# Reading the interface of a minibinder and an ODP domain

A histidine sat in one of the target's loops, following a proline and a glutamine, near strands rich in leucine and phenylalanine. That was the site, on an ODP domain-containing protein, and its partner was an 86-residue minibinder. Every structure and every effect on binding we will discuss came from computation, with nothing measured at the bench.

The target: MRTALFIPYYDVYTEVTPIMDGDILELENGRELMFITSPYLHFPGAFTTYDKQTKTLFSSDIFGAFSIDWELYANENYIEAMRVFHEPYIPHKSAIENFLNKIKNLEINMICPQHGSIINKDIQKYVEALRTFEVGTWL

The starting binder: HDDDRFRIHLFLSDPGSFLVVLESPDGDDVLAQVQQSGDRARVLAAVLGGDEPEPVEVVLKVNPDDDSLDDIVRLVLAVVRELEDR

Predicted starting complex, target first:
């Protein structure tokens, strides 16, 4: 697809500005979206987005799972689905630990991954599960 | 139309994955995570107007030969307008 070699953004007409860890996009109505970089979760330039008003983390691949057939909201079996999605593809535990350290002081009421189920209760359970995954063993 | 009902911010992550932020004039901003794979685009859109987001997942059929970011943004806007009509 030749159009894939042409990747301008509407909002960035002549220059592309990289997202830096902790950058805040302030919308005209005062809403603040905080960008939290998550390198190697699952790619080097990965990032998540936190909406301060709703306390919702839009976590991209993090907390995700394979399959579009998952229920909209996470259930008891979702942690194992997360394990299968994360353990083979994250190269080092330090990537997970670095990210969890960045969010440890955030109040999070909902996690919306790009793949898998939304987590809207027992957030700390899923955070601790992610911390315990045995990553880097597939290298 | 020349009504500027939405201001659009587009963030490119990995191939086929986009974050779209739409500023609604009503204050019901929308954040959409878009993943395009083959002839499908999975859109997780959340309306952020209240204390709790109202997430909706939509799977759209797309042209796999069409990799235009403009087309993906237009699809997301169409989904958002459909949600506003509900």
């Amino acid at each position: 697809m030749r159009t894939a070699l042409f990747i301008p953004y509407y909002d960035v007409y002549t220059e592309v500005t990289p997202i830096m860890d902790g950058d805040i996009l302030e919308l005209e109505n005062g809403r603040e979206l905080m960008f939290i970089t998550s390198p190697y979760l699952h790619f080097p330039g990965a990032f998540t987005t936190y909406d301060k008003q709703t306390k919702t983390l839009f976590s991209s691949d993090i907390f995700g799972a394979f399959s579009i057939d998952w229920e909209l909201y996470a259930n008891e079996n979702y942690i194992e689905a997360m394990r299968v999605f994360h353990e083979p593809y994250i190269p080092h535990k330090s990537a997970i630990e670095n990210f969890l350290n960045k969010i440890k002081n955030l109040e999070i009421n909902m996690i919306c991954p790009q793949h898998g189920s939304i987590i809207n209760k027992d957030i700390q359970k899923y955070v601790e599960a992610l911390r315990t995954f045995e990553v880097g063993t597939w290298l | 139309h020349d009504d500027d009902r939405f201001r659009i911010h587009l963030f490119l992550s990995d191939p086929g994955s986009f974050l779209v932020v739409l500023e609604s004039p009503d204050g019901d901003d929308v954040l959409a995570q878009v993943q395009q794979s083959g002839d499908r685009a999975r859109v997780l859109a959340a309306v952020l107007g209240g204390d709790e987001p109202e997430p909706v997942e939509v799977v759209l059929k797309v042209n796999p030969d069409d990799d235009s970011l403009d087309d993906i943004v237009r699809l997301v806007l169409a989904v958002v307008r459909e949600l506003e009509d509900r």

The starting design could not be placed on the target with confidence. Each trial mutated the binder and was compared with the incumbent, the best design up to that point.

## Trial 1

R7->K + L12->Q + E52->G + L69->F was predicted to bind better and became the incumbent. Now there was a pose to look at. K7, on the binder's first strand, formed a salt bridge with target E28, and F69, on its helix, rested against target T14. Q12 and G52 only grazed target T3 and T54. The mutations arrived together, so they shared the credit.

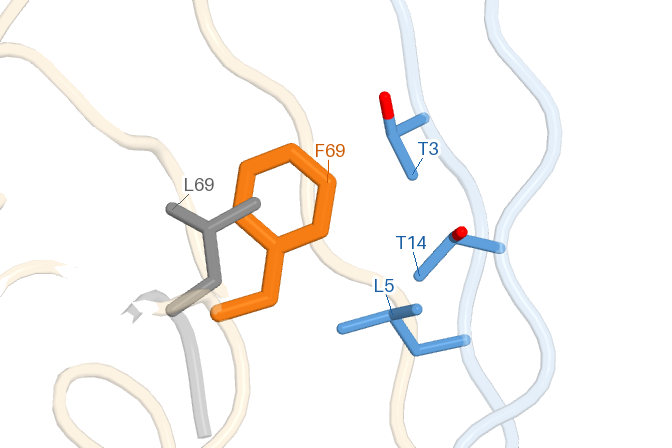
L69->F near target T3, L5 and T14, with the old binder laid onto the new pose; in close-ups the old side chain is gray, the new one orange and the target blue. Each close-up shows one of several predicted models, with close polar atoms joined by dashes; a bond that most other predictions lack is treated as absent in the text.

## Trial 2

With L10->M + S13->L + E23->W + D70->V, the design was predicted to bind far worse, and no reliable pose remained. Binder S13 had lain against target F47, while binder E23 had touched target L27 and hydrogen-bonded to the backbone of E28. Larger hydrophobic side chains may not have fitted there, though the other mutations could equally have contributed.

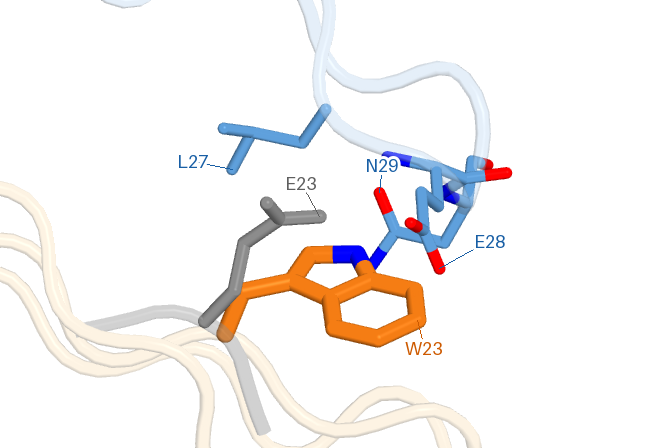
E23->W beside target L27, E28 and N29.

## Trial 3

D3->R alone was predicted to bind better, and we carried it forward. Neither residue at this loop position held a steady target contact, although binder P55 newly met target M110. The target carried many acidic residues, so replacing a negative charge with a positive one may have helped at a distance.

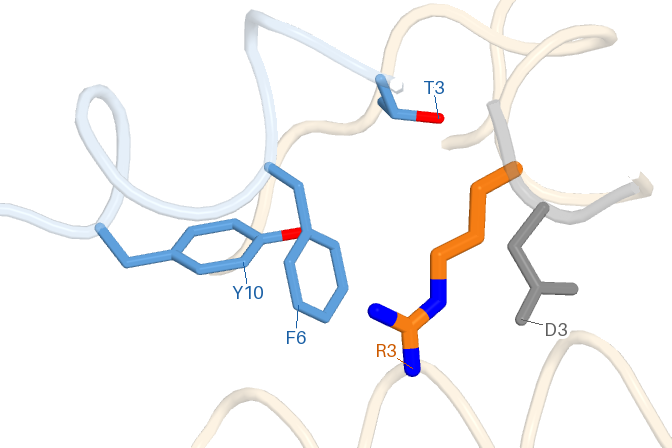
D3->R with target T3, F6 and Y10.

## Trial 4

Next came K7->D + Q35->R + L48->A, predicted to bind worse. The salt bridge to target E28 gave way to two negative charges close together. Binder R35 kept contact with target H115 but lost Q114. A48 retained the backbone hydrogen bond to target R31, yet lost leucine's packing against R31 and F58. These losses apparently outweighed new hydrogen bonds from binder Q33 and R42 to the backbone of target P113.

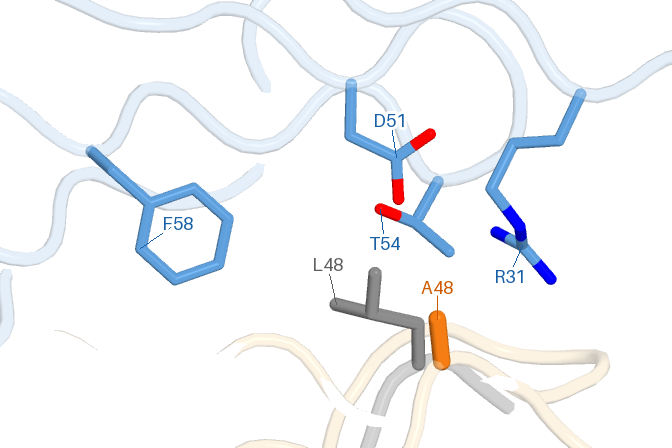
L48->A among target R31, D51, T54 and F58.

## Trial 5

D4->Y was predicted to bind worse. The aspartate had no steady partner, and the tyrosine merely brushed target Y9. The pose shifted, costing binder V34 its backbone hydrogen bond to target Q114 and binder P55 its contact with M110. Removing an acid from this loop was evidently no general recipe.

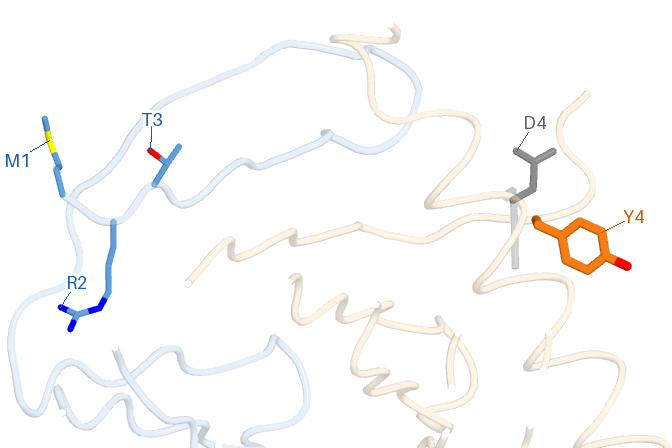
D4->Y with target M1, R2 and T3.

## Trial 6

For L31->V + R42->T + E57->Y + F69->I, predicted binding was about the same, so the incumbent stayed. Binder V31 kept target F58 but lost L33, T42 only skimmed target H115, and I69 gave up a faint touch on target Y10. In the shifted pose, binder Y57 reached target W70 and binder Q35 hydrogen-bonded to Q114, while binder P55 left M110. Gains and losses may have cancelled.

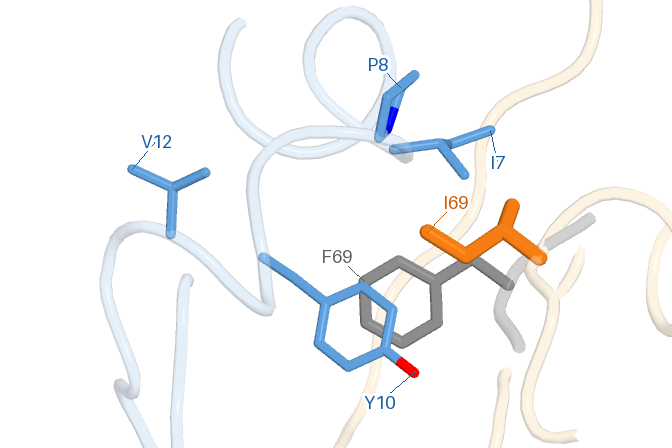
F69->I near target I7, P8, Y10 and V12.

## Trial 7

D4->N + K7->E + F18->I was predicted to bind far worse, and the pose became uncertain. Of the residues replaced, only K7 had a steady partner, target E28. An acid at binder position 7 had now accompanied two setbacks, which suggested repulsion, although it was never tested alone.

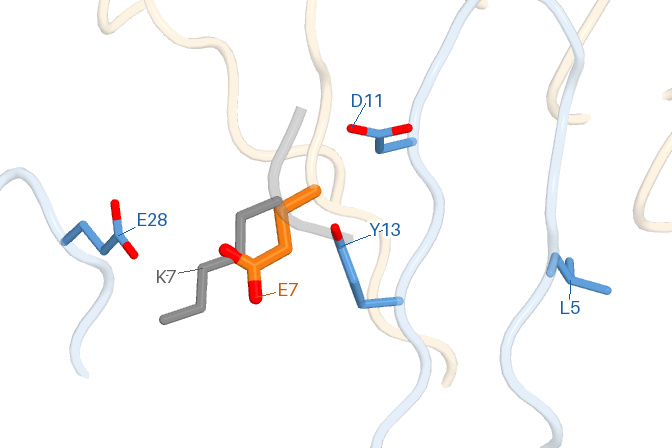
K7->E with target L5, D11, Y13 and E28.

## Trial 8

E23->D + G49->Y gave a new incumbent, predicted to bind better. On the binder's second strand, the shorter acid kept its contact with target L27 and its hydrogen bond to the E28 backbone, and added packing against E28 despite their shared charge. Y49, like the glycine, hardly met target T54. As the pose moved, binder R3 reached target Y10 and binder R42 hydrogen-bonded to H115, while binder P55 left M110. The benefit may have come from that resettling.

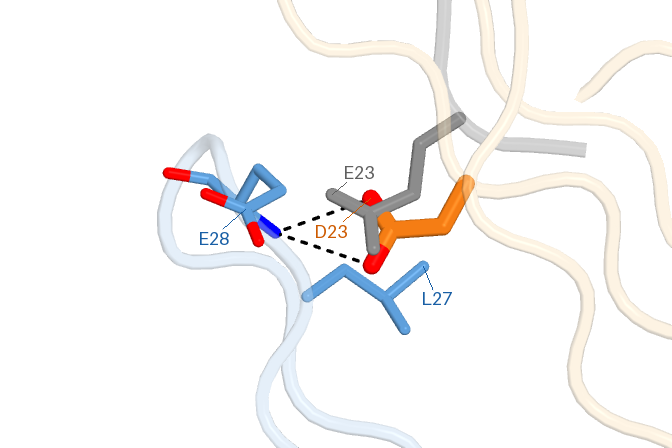
E23->D beside target L27 and E28.

## Trial 9

V73->L added just one carbon to the binder's helix, and was predicted to bind far worse. A glancing contact with target Y10 became one with I7. The larger changes lay elsewhere: the pose shifted, binder L19 left target F35, and binder R42 lost its hydrogen bond to H115. Perhaps leucine disturbed how the helix sat against the binder's own strands.

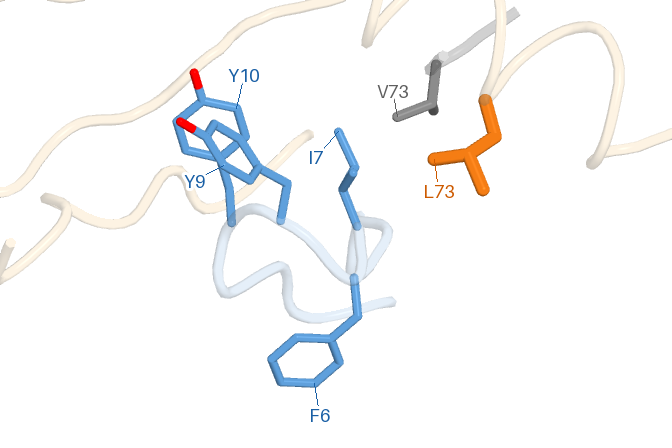
V73->L near target F6, I7, Y9 and Y10.

## Trial 10

The combination S13->Q + D14->S + L31->V + D67->L was predicted to bind better and was kept. Binder Q13 still lay against target F47, and its longer amide side chain now hydrogen-bonded to Q114. Binder S14 stayed on target F43, without a charge beside the ring. V31 kept target F58, and position 67 remained out of contact.

The pose shifted, bringing binder P15 onto target F43 and binder S17 into a hydrogen bond with Q114. Those gains plausibly offset binder L19 leaving target F35 and F47, and binder R42 losing its bond to H115.

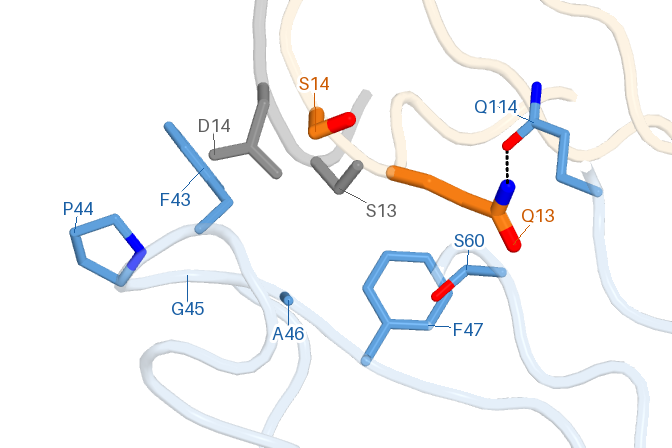
S13->Q + D14->S with target F43, P44, G45, A46, F47, S60 and Q114.

## Trial 11

D70->R + R74->D, a swap of charges along the helix, was predicted to bind about as well as the incumbent and was not adopted. Binder position 70 traded its hydrogen bond to target Y10 for a light touch, and position 74 stayed clear of the target. That bond therefore looked dispensable.

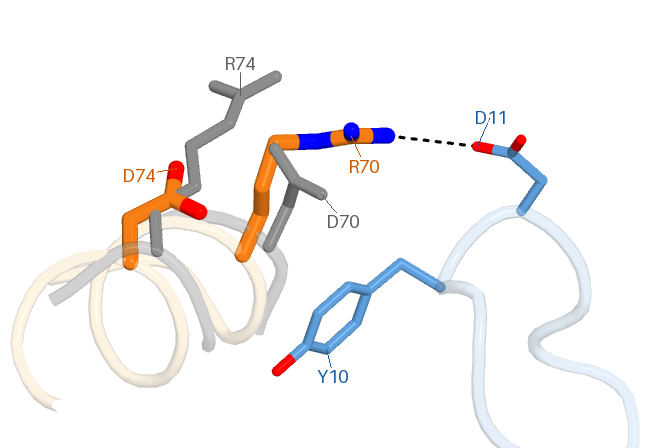
D70->R + R74->D near target Y10 and D11.

## Trial 12

L10->V + E57->P was predicted to bind worse. Binder V10 came just within reach of target P8, and P57 firmed up a faint contact with target L72. In the shifted pose, binder F11 gained target F47 while binder L44 lost C112. The contacts did not clearly explain the decline; proline, lacking a backbone NH, may have suited the fifth strand poorly.

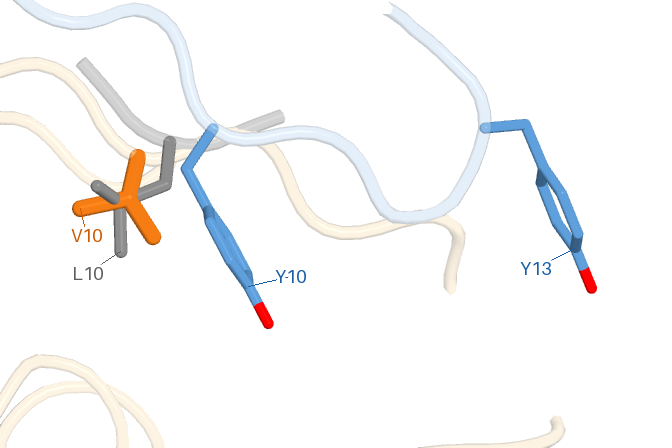
L10->V with target Y10 and Y13.

## Trial 13

S37->E + A46->V + P64->I was predicted to bind better, and took over as incumbent. Here the histidine found a partner: serine had made no steady contact, but binder E37 lay against target H115 and hydrogen-bonded to it, as a carboxylate readily can. Binder V46 kept alanine's contact with target F58, and I64 stayed off the target.

Binder Q35 and R42 gained hydrogen bonds to the backbone of target Q114 and P113, respectively, and binder D29 met target R31. Binder L44, L48 and P53 lost packing against target C112, F58 and T56. The glutamate was a tempting explanation, but it was not isolated.

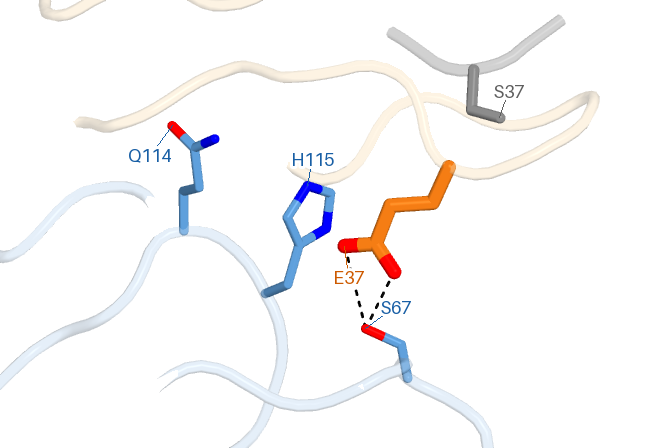
S37->E with target S67, Q114 and H115, the old binder laid onto the new pose.

## Trial 14

Q12->F + D26->Q left predicted binding essentially unchanged, and the incumbent stood. Binder F12 met target F43, where glutamine had only grazed F47, and position 26 remained without a partner. Binder S14 gained a hydrogen bond to target Q114 and binder Q13 reached S60, but binder Q33 lost its bond to the S60 backbone. An added aromatic contact brought no net gain here.

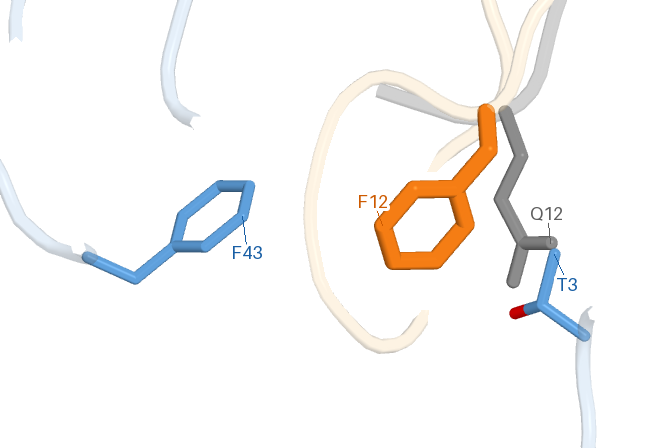
Q12->F with target T3 and F43.

## Trial 15

D26->E + D29->L + R42->H + L44->F was predicted to bind far worse. Binder L29 preserved packing against target L27 and R31, but could not keep aspartate's salt bridge to R31 or hydrogen bond to N29. Binder R42 had been bonding to the backbone of target P113, Q114 and G116; the shorter histidine held no steady contact. F44 stayed on target I118, and E26 just brushed N29. The pose shifted, and despite some gains elsewhere, the lost polar anchors seemed the likeliest cause.

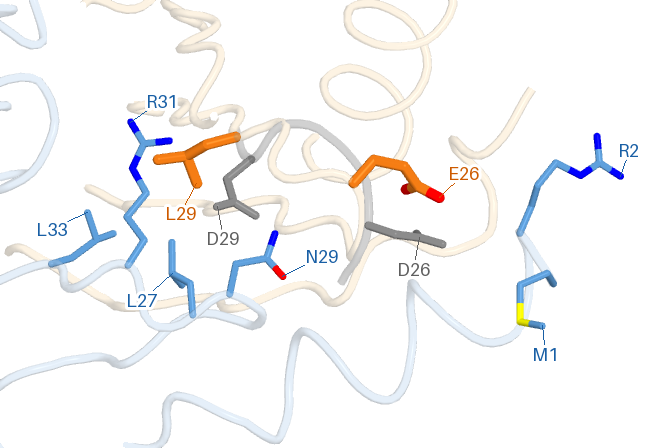
D29->L + D26->E with target M1, R2, L27, N29, R31 and L33.

## Trial 16

With I8->D + V21->T + R42->D + P55->I, the binder was predicted to bind far worse and had no dependable pose. Binder I8 had rested on target Y10, V21 on L27 and L33, and P55 on M110 and I118. Two of those hydrophobic residues became polar, and aspartate at 42 could not donate arginine's hydrogen bonds. Any of these changes might have mattered.

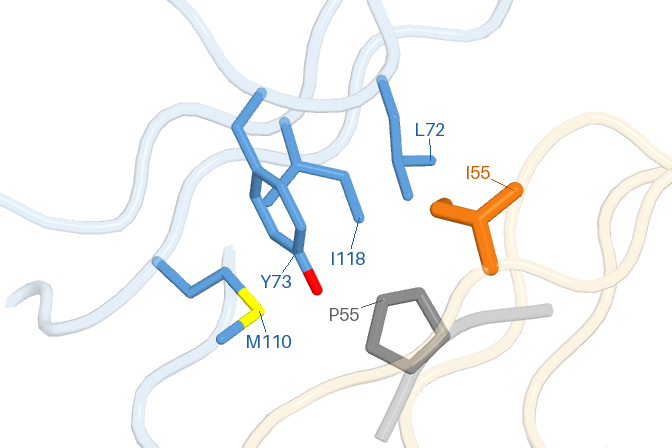
P55->I among target L72, Y73, M110 and I118.

## What this target wanted

The best design came from trial 13 and carried the mutations of trials 1, 3, 8, 10 and 13. It had a confidently modelled interface and was predicted to bind far better than the start.

Its sequence: HDRDRFKIHLFQQSPGSFLVVLDSPDGDDVVAQVQQEGDRARVLAVVLYGDGPEPVEVVLKVNIDDLSFDDIVRLVLAVVRELEDR

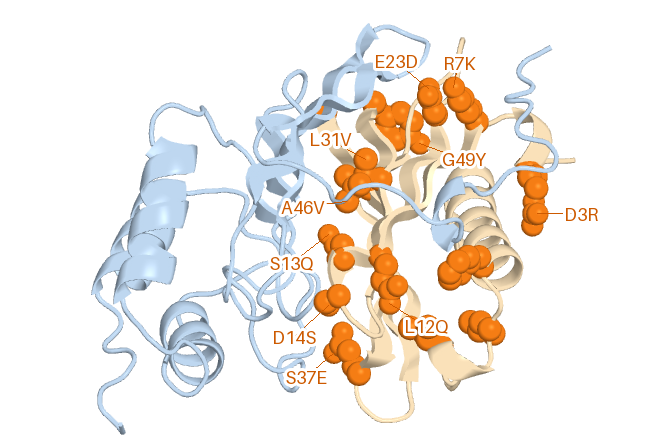
The final complex, with the target pale blue, the binder pale orange and side chains that differ from the start as orange spheres.

The predictions favored a binder sheet with a hydrophobic face. Binder F11 covered target I19, L25 and F35; V21 met L27 and L33; V31 and V46 met F58; and L44 and P55 met I118.

Around the histidine, they favored long polar side chains: binder Q13 and Q35 bonding to target Q114, Q33 to the backbone of S60 and C112, E37 to H115, and R42 to the loop's backbone. Threonine had been tolerated at binder position 42 in an earlier pose, before those bonds formed. At the other edge, complementary charges paired binder K7 with target E28 and binder D29 with target R31, while the short binder D23 held the E28 backbone.

The clearest things to avoid were leucine at binder position 73 and tyrosine at 4, each unfavorable alone, whereas arginine at 3 helped alone. With less certainty, because they came in combinations, the predictions also argued against acids at 7, polar residues on the hydrophobic face, and giving up D29 or R42 once their bonds were in place.